Interviewer: What are the two sequences?

Designer: The target is an actinomycete protein of the polyketide cyclase / dehydrase and lipid transport family, possibly a single domain of it: MPRFALEPADEAFFGSAPHVFTYRKQFAAPPERVWESLTSDESLAAWGSTVKFVNWTSPRPFGVGTTREVALSPGIVRVDETFFRWEDGVRYSFYVDHASVPSLRRFAEDYLVEPLGEGRAQFTWIVAIEARPAFAVPFKAFAPVLKAAFGRLATDGEKYFRERA

The starting design is an 82-residue minibinder: GESFEEFLEYFKETKDELDDPDLDDDDKDDLIRILVIYFILYLNALYSKSDDDDTRFPSAEEMLEQFKEAFEKFLERRRRRR

The two are predicted to dock like this:
Amino acid sequence: MPRFALEPADEAFFGSAPHVFTYRKQFAAPPERVWESLTSDESLAAWGSTVKFVNWTSPRPFGVGTTREVALSPGIVRVDETFFRWEDGVRYSFYVDHASVPSLRRFAEDYLVEPLGEGRAQFTWIVAIEARPAFAVPFKAFAPVLKAAFGRLATDGEKYFRERA
Amino acid sequence: GESFEEFLEYFKETKDELDDPDLDDDDKDDLIRILVIYFILYLNALYSKSDDDDTRFPSAEEMLEQFKEAFEKFLERRRRRR
Repeated sequence: MPRFALEPADEAFFGSAPHVFTYRKQFAAPPERVWESLTSDESLAAWGSTVKFVNWTSPRPFGVGTTREVALSPGIVRVDETFFRWEDGVRYSFYVDHASVPSLRRFAEDYLVEPLGEGRAQFTWIVAIEARPAFAVPFKAFAPVLKAAFGRLATDGEKYFRERA
Repeated sequence: GESFEEFLEYFKETKDELDDPDLDDDDKDDLIRILVIYFILYLNALYSKSDDDDTRFPSAEEMLEQFKEAFEKFLERRRRRR
């Protein structure tokens, strides 16, 4: 599997990226359960078929500097993630440092879990992407499909918690 | 080039299918997977300048052809269910 390096990103990238997708869902689970799922060994892979597997490549306890490998179904896209923000129980953010695709310059995600009361949580997820210049035009054209594809993960999460409510 | 522009035309048609309100969740998932897989392989083919990187990726032209076939099969399944 090829590995192409990306440039690191930080919080400022969520305001400057050419492509920013934001998903907001109300999960039928308290914030503690959502966070436990996000930080579990299986993590996002438990929510449905969008994520094939998650492999944490740092020892516990997790925090800033933690690393993780994620494979999207069916396995062609794999990313290595480095966490640059970690607010235990509330929020984590990572940038992608390597990917199996050659087209990316910077890629980062932010995950926020907030209480809604009554056993519910507000889940807010931001995906920020910048393609390498040679790929910028096809990425702009493909962005709506990428938005829909990432959106399936958010829908998977909403369903996952609803079915176990 | 011409492969890229032709891919974009098929992509636009496929994207319009995503907006069909009659598209059920399973069909939507299938279509998204088709689009993402072929887009990624197409990008890899554009990156690979022939066979010098020892890749098994088809050429961009071959990828476009496989995408057209996958999309036409998807449309045929939808017609049979309607």

Interviewer: And the site?

Designer: It is largely nonpolar. Target helices supply A134, F135, P138, A141, F142, V145, A148, A149 and the charged R152. A strand supplies V77, and loops add P2, F4, I76 and S100 through S103. The structures and effects described here all come from computation, not measurement. The starting design has no reliably modelled position on the target.

Interviewer: What does L43K, in the binder's second helix, do?

Designer: Predicted affinity decreases. A nonpolar side chain becomes a long, positively charged one, but neither version is placed reliably, so no contact explains the drop.

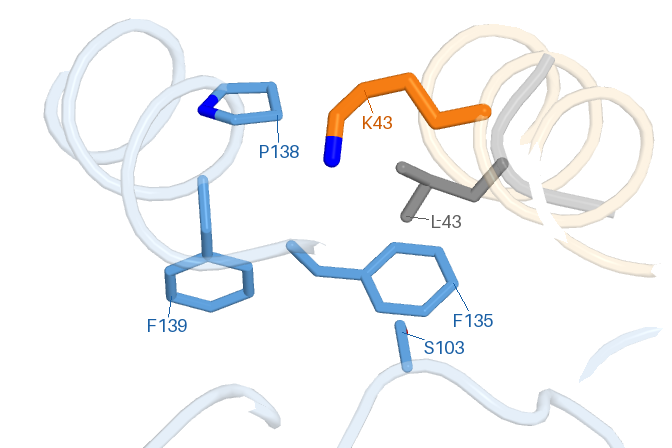
L43K beside target S103, F135, P138 and F139, with the old side chain gray, the new one orange and target residues blue. In every panel, a dashed line is a polar contact in that particular model; the text goes by what most predictions agree on, which may be fewer bonds.

Interviewer: How about Y47W, a turn further along?

Designer: Predicted affinity is essentially unchanged. The larger aromatic ring leaves the binding arrangement just as uncertain.

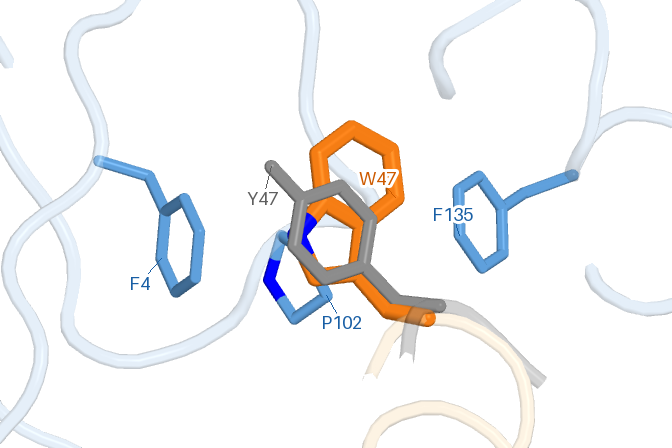
Y47W with target F4, P102 and F135.

Interviewer: And F11Y, in the first helix?

Designer: It is computed to be neutral. The ring gains a hydroxyl, and there is still no dependable interface to interpret.

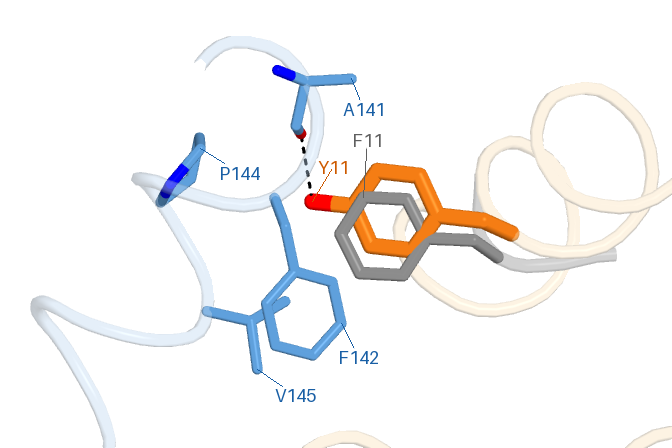
F11Y with target A141, F142, P144 and V145.

Interviewer: What happens with F11K/I32W/Y47L?

Designer: The combination is computed to be unfavorable. It removes aromatic rings at 11 and 47 and adds one at 32. With the binder still unplaced, no single substitution can be blamed.

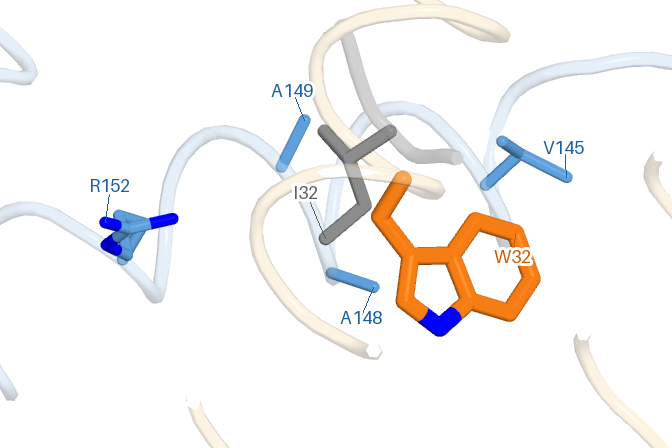
I32W with target V145, A148, A149 and R152.

Interviewer: What about D25Q/K28W/N44W, all in the second helix?

Designer: Predicted affinity stays about level. Removing charges and adding tryptophans does not settle the binder onto the target, so the starting design remains the running best.

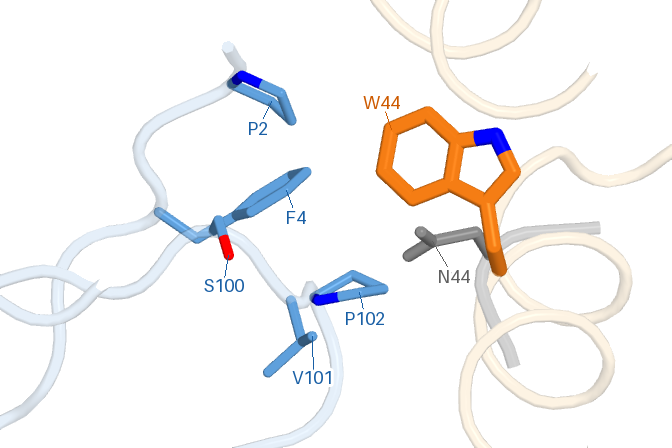
N44W with target P2, F4, S100, V101 and P102.

Interviewer: And N44F alone?

Designer: Predicted affinity increases, and this becomes the running best. A defined interface appears, with binder F44 resting against target P2, F4, V101 and P102. A phenyl ring plausibly suits these nonpolar loop residues better than asparagine's polar amide. Tryptophan brought no such gain, perhaps because of its size or its companion substitutions.

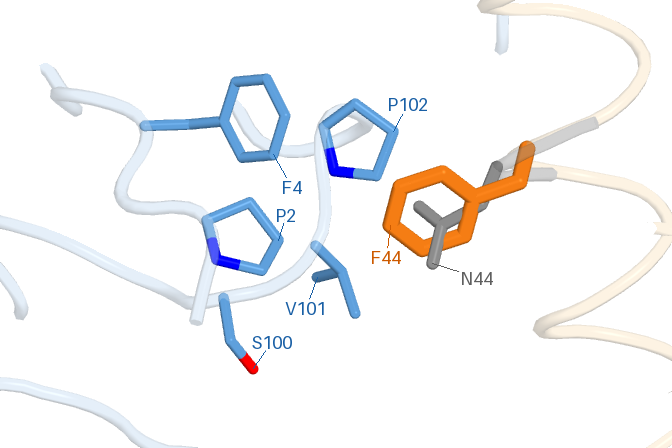
N44F with target P2, F4, S100, V101 and P102.

Interviewer: With F44 in place, how does F11H/L35V/L46F fare?

Designer: It is computed to be strongly unfavorable. In the running best, binder F11 touches target F142, L35 meets F142 and V145, and L46 meets F135. The variant alters the polarity or shape of each and can no longer be placed reliably. Their separate effects are unknown.

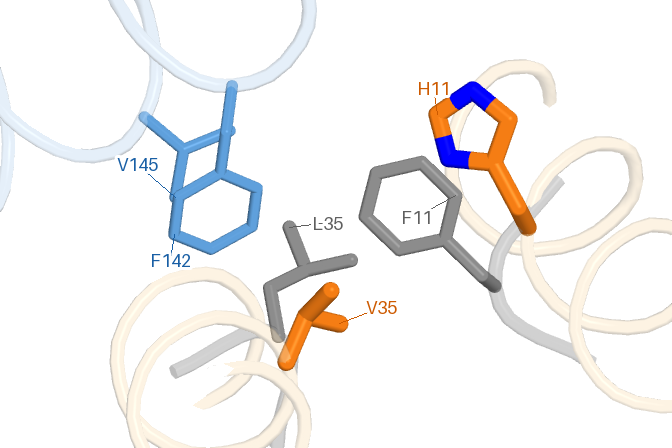
F11H and L35V laid onto the earlier design's pose, with target F142 and V145.

Interviewer: What does F11R/L18I/L35E do?

Designer: Predicted affinity decreases, and the placement becomes uncertain. Binder L18 only grazes target V145 beforehand, while F11 and L35 both lie against F142. Putting charges on that nonpolar surface is a likely cost, though the trial does not isolate it.

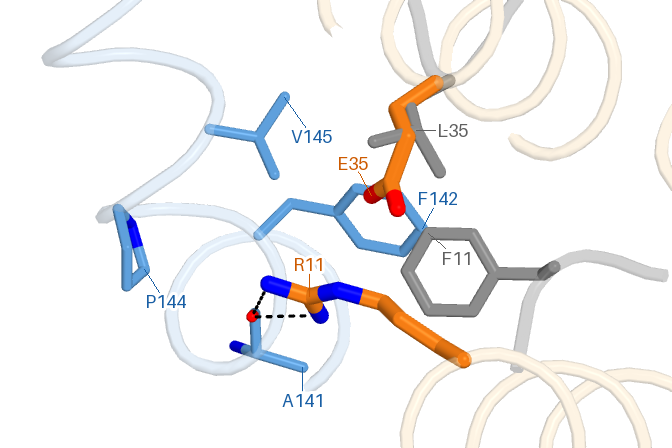
L35E and F11R with target A141, F142, P144 and V145.

Interviewer: And L35Q/V36A/D52E?

Designer: Predicted affinity decreases sharply, with no dependable interface left. Binder L35 and V36 both contact target F142 in the running best, whereas D52 sits in a loop without a lasting target contact. I would suspect the lost nonpolar packing at 35 and 36.

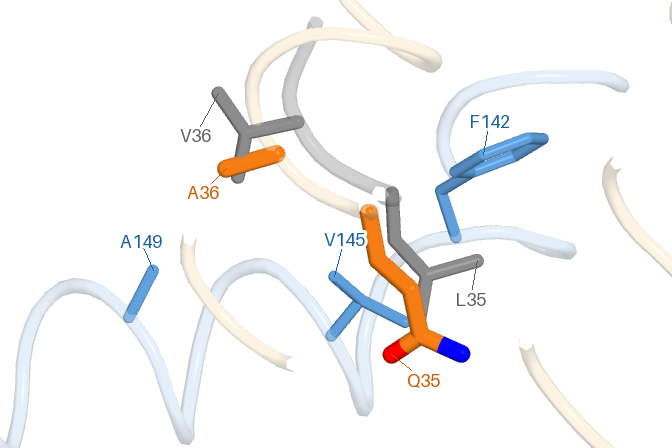
L35Q and V36A with target F142, V145 and A149.

Interviewer: What about F39A, in the second helix?

Designer: It is computed to be strongly favorable and is carried forward. Binder F39 contacts target P138, F139 and F142, while A39 keeps only F142. The surroundings rearrange, however. Binder L8 and Y42 now reach F142, and K12 reaches A141. Meanwhile L35 and V36 leave F142, and L43 leaves F139. My inference is that the bulky ring obstructs a better fit, and alanine makes room for the target's F142 to settle among both binder helices.

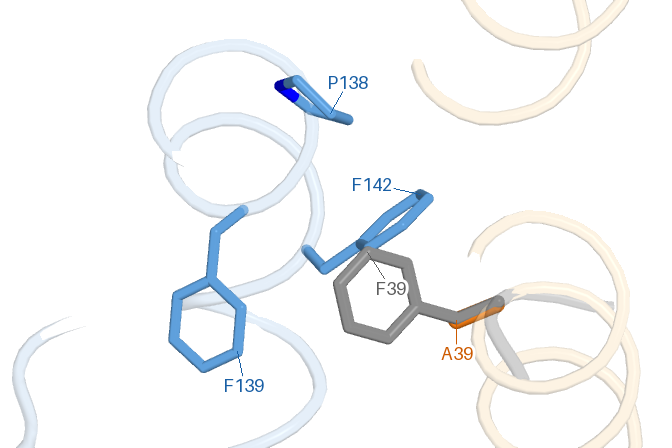
F39A with target P138, F139 and F142.

Interviewer: How does D29S affect that design?

Designer: Predicted affinity decreases steeply. Binder D29, in the second helix, forms a salt bridge with target R152. Serine is short and uncharged, so it cannot reproduce that pairing, and the binder's position becomes uncertain.

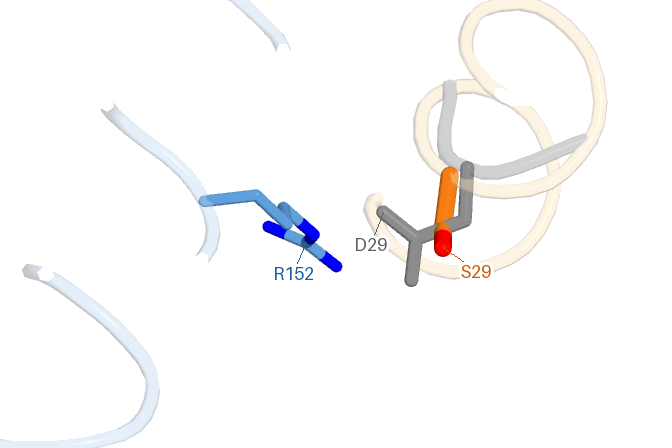
D29S with target R152.

Interviewer: And D29M?

Designer: This too is computed to be strongly unfavorable, again without a reliable placement. Methionine has reach but no charge. Since a small polar residue and a long nonpolar one both fare badly, the negative charge facing R152 is probably what matters.

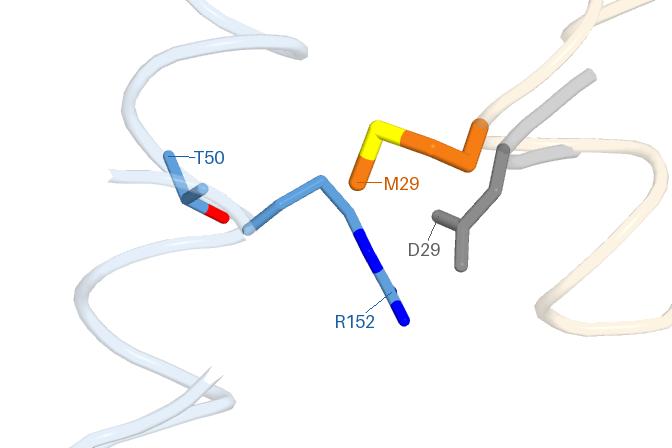
D29M laid onto the earlier design's pose, with target T50 and R152.

Interviewer: What does F44A do?

Designer: There is a large decrease in predicted affinity. A methyl group cannot span target P2, F4, V101 and P102 as the ring does, and the defined interface disappears. Together with N44F, this suggests that F44 is an anchor. The same change of chemistry has opposite effects at 39 and 44.

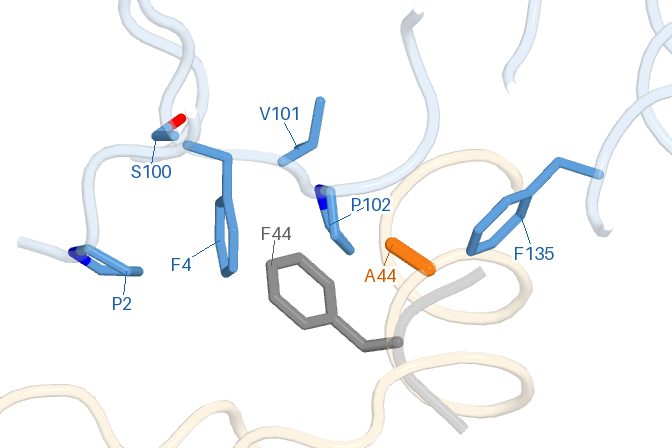
F44A with target P2, F4, S100, V101, P102 and F135.

Interviewer: How about K15A/I40V/L43D, spanning both helices?

Designer: The set is computed to be favorable and becomes the running best. Binder K15 lies against target P144 and V145, whereas A15 only brushes V145. V40 keeps the contact I40 makes with target I76 and adds V101. At 43, leucine touches S103, F135 and F142. Aspartate gives up F142, adds P102 and hydrogen bonds to S103. Elsewhere, binder L18 settles against V145, and D25 forms a salt bridge with R152.

Interviewer: Can any one substitution take the credit?

Designer: No, because none is tested alone. A short carboxylate could suit S103 in a way lysine does not, but L43K was made in a different background.

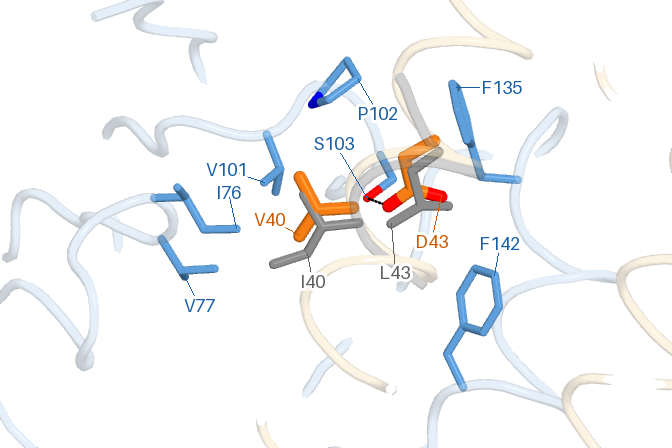
L43D and I40V with target I76, V77, V101, P102, S103, F135 and F142.

Interviewer: What happens with R33D/V36I/Y47E?

Designer: Predicted affinity hardly moves, so the running best stays. Binder R33 has no persistent target contact, while D33 pairs with target R152 and D25 loses its bridge there. I36 sits against V145, where V36 only skims V77 and V145. E47 keeps P102 but loses the tyrosine's contacts with F4 and F135. Gains and losses may cancel.

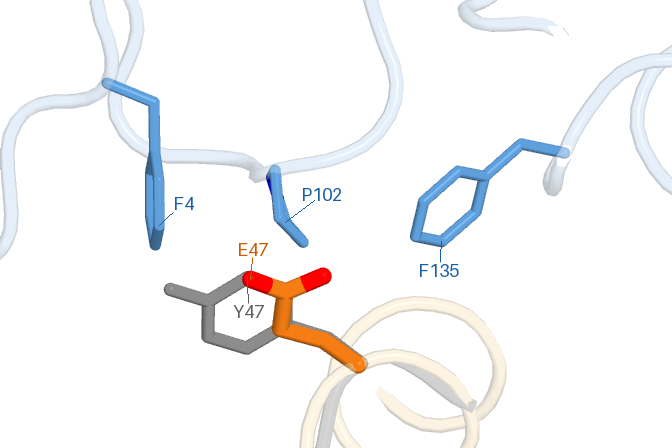
Y47E with target F4, P102 and F135.

Interviewer: And L46H, in the second helix?

Designer: It is computed to be strongly unfavorable. Binder L46 rests on target F135, and with histidine no reliable arrangement remains. A polar, rigid ring is probably a poor substitute for leucine against that phenyl group.

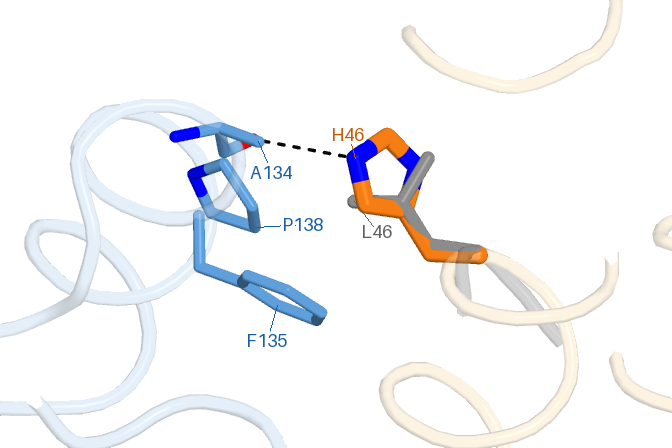
L46H with target A134, F135 and P138.

Interviewer: What does R33D do by itself?

Designer: It is computed to be neutral and is not kept. D33 again makes the salt bridge to target R152 that R33 cannot, and binder D29 gains a hydrogen bond to R152 involving the backbone. But D25 again lets go. The arginine seems to swap partners, with no net benefit.

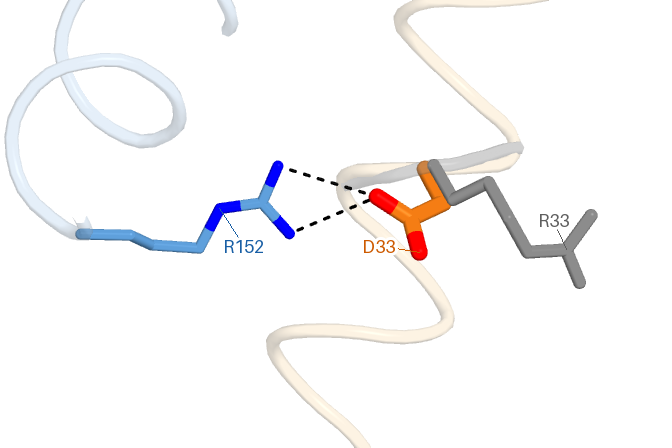
R33D with target R152.

Interviewer: How does L46K fare?

Designer: Predicted affinity decreases greatly, and the binder loses its defined position. Lysine brings a charge to where leucine covers target F135. Taken with histidine, this suggests that position 46 needs a nonpolar side chain.

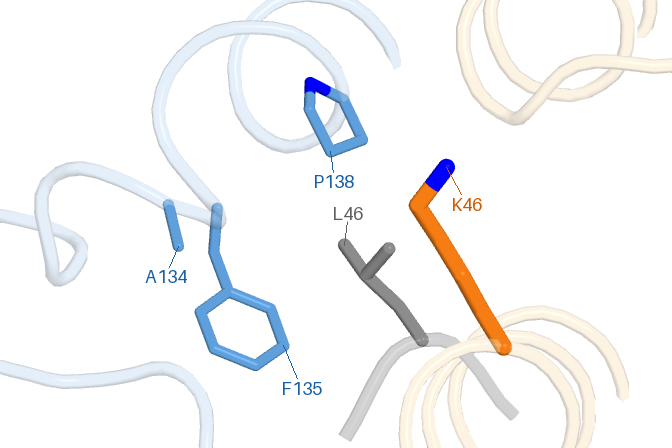
L46K laid onto the earlier design's pose, with target A134, F135 and P138.

Interviewer: Which design is best overall?

Designer: The one carrying K15A/F39A/I40V/L43D/N44F. Its predicted affinity is far above that of the start, and its interface is modelled with confidence: GESFEEFLEYFKETADELDDPDLDDDDKDDLIRILVIYAVLYDFALYSKSDDDDTRFPSAEEMLEQFKEAFEKFLERRRRRR

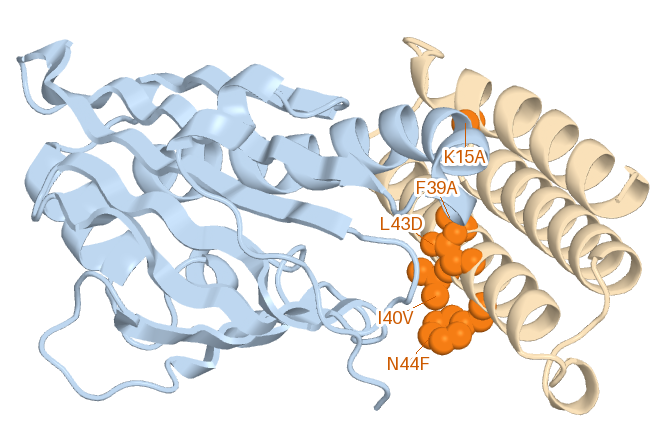
The whole final complex, with the target pale blue, the binder pale orange and side chains that differ from the start as orange spheres.

Interviewer: So what does this target want from a binder?

Designer: The predictions favor a mostly nonpolar face with a few well-placed acids. The clearest preferences are phenylalanine at binder position 44 against the target's P2, F4, V101 and P102, a small alanine at 39 beside F142, leucine at 46 on F135, and aspartate at 29 opposite R152.

Around these, binder L8, F11, L18, I32, L35 and Y42 cover the target's helical surface from P138 to A149, while I37 and V40 meet I76. D43 hydrogen bonds to S103, and D25 also pairs with R152. The evidence for these is less direct, coming from modelled contacts or combined substitutions.

The predictions argue against a bulky ring at 39, trimming 44, removing the charge at 29, and polar or charged residues at 46. Charges at 11 and 35 are also suspect, though tested only in combinations. An extra acid at 33 brings no computed gain, apparently because it only displaces an existing salt bridge.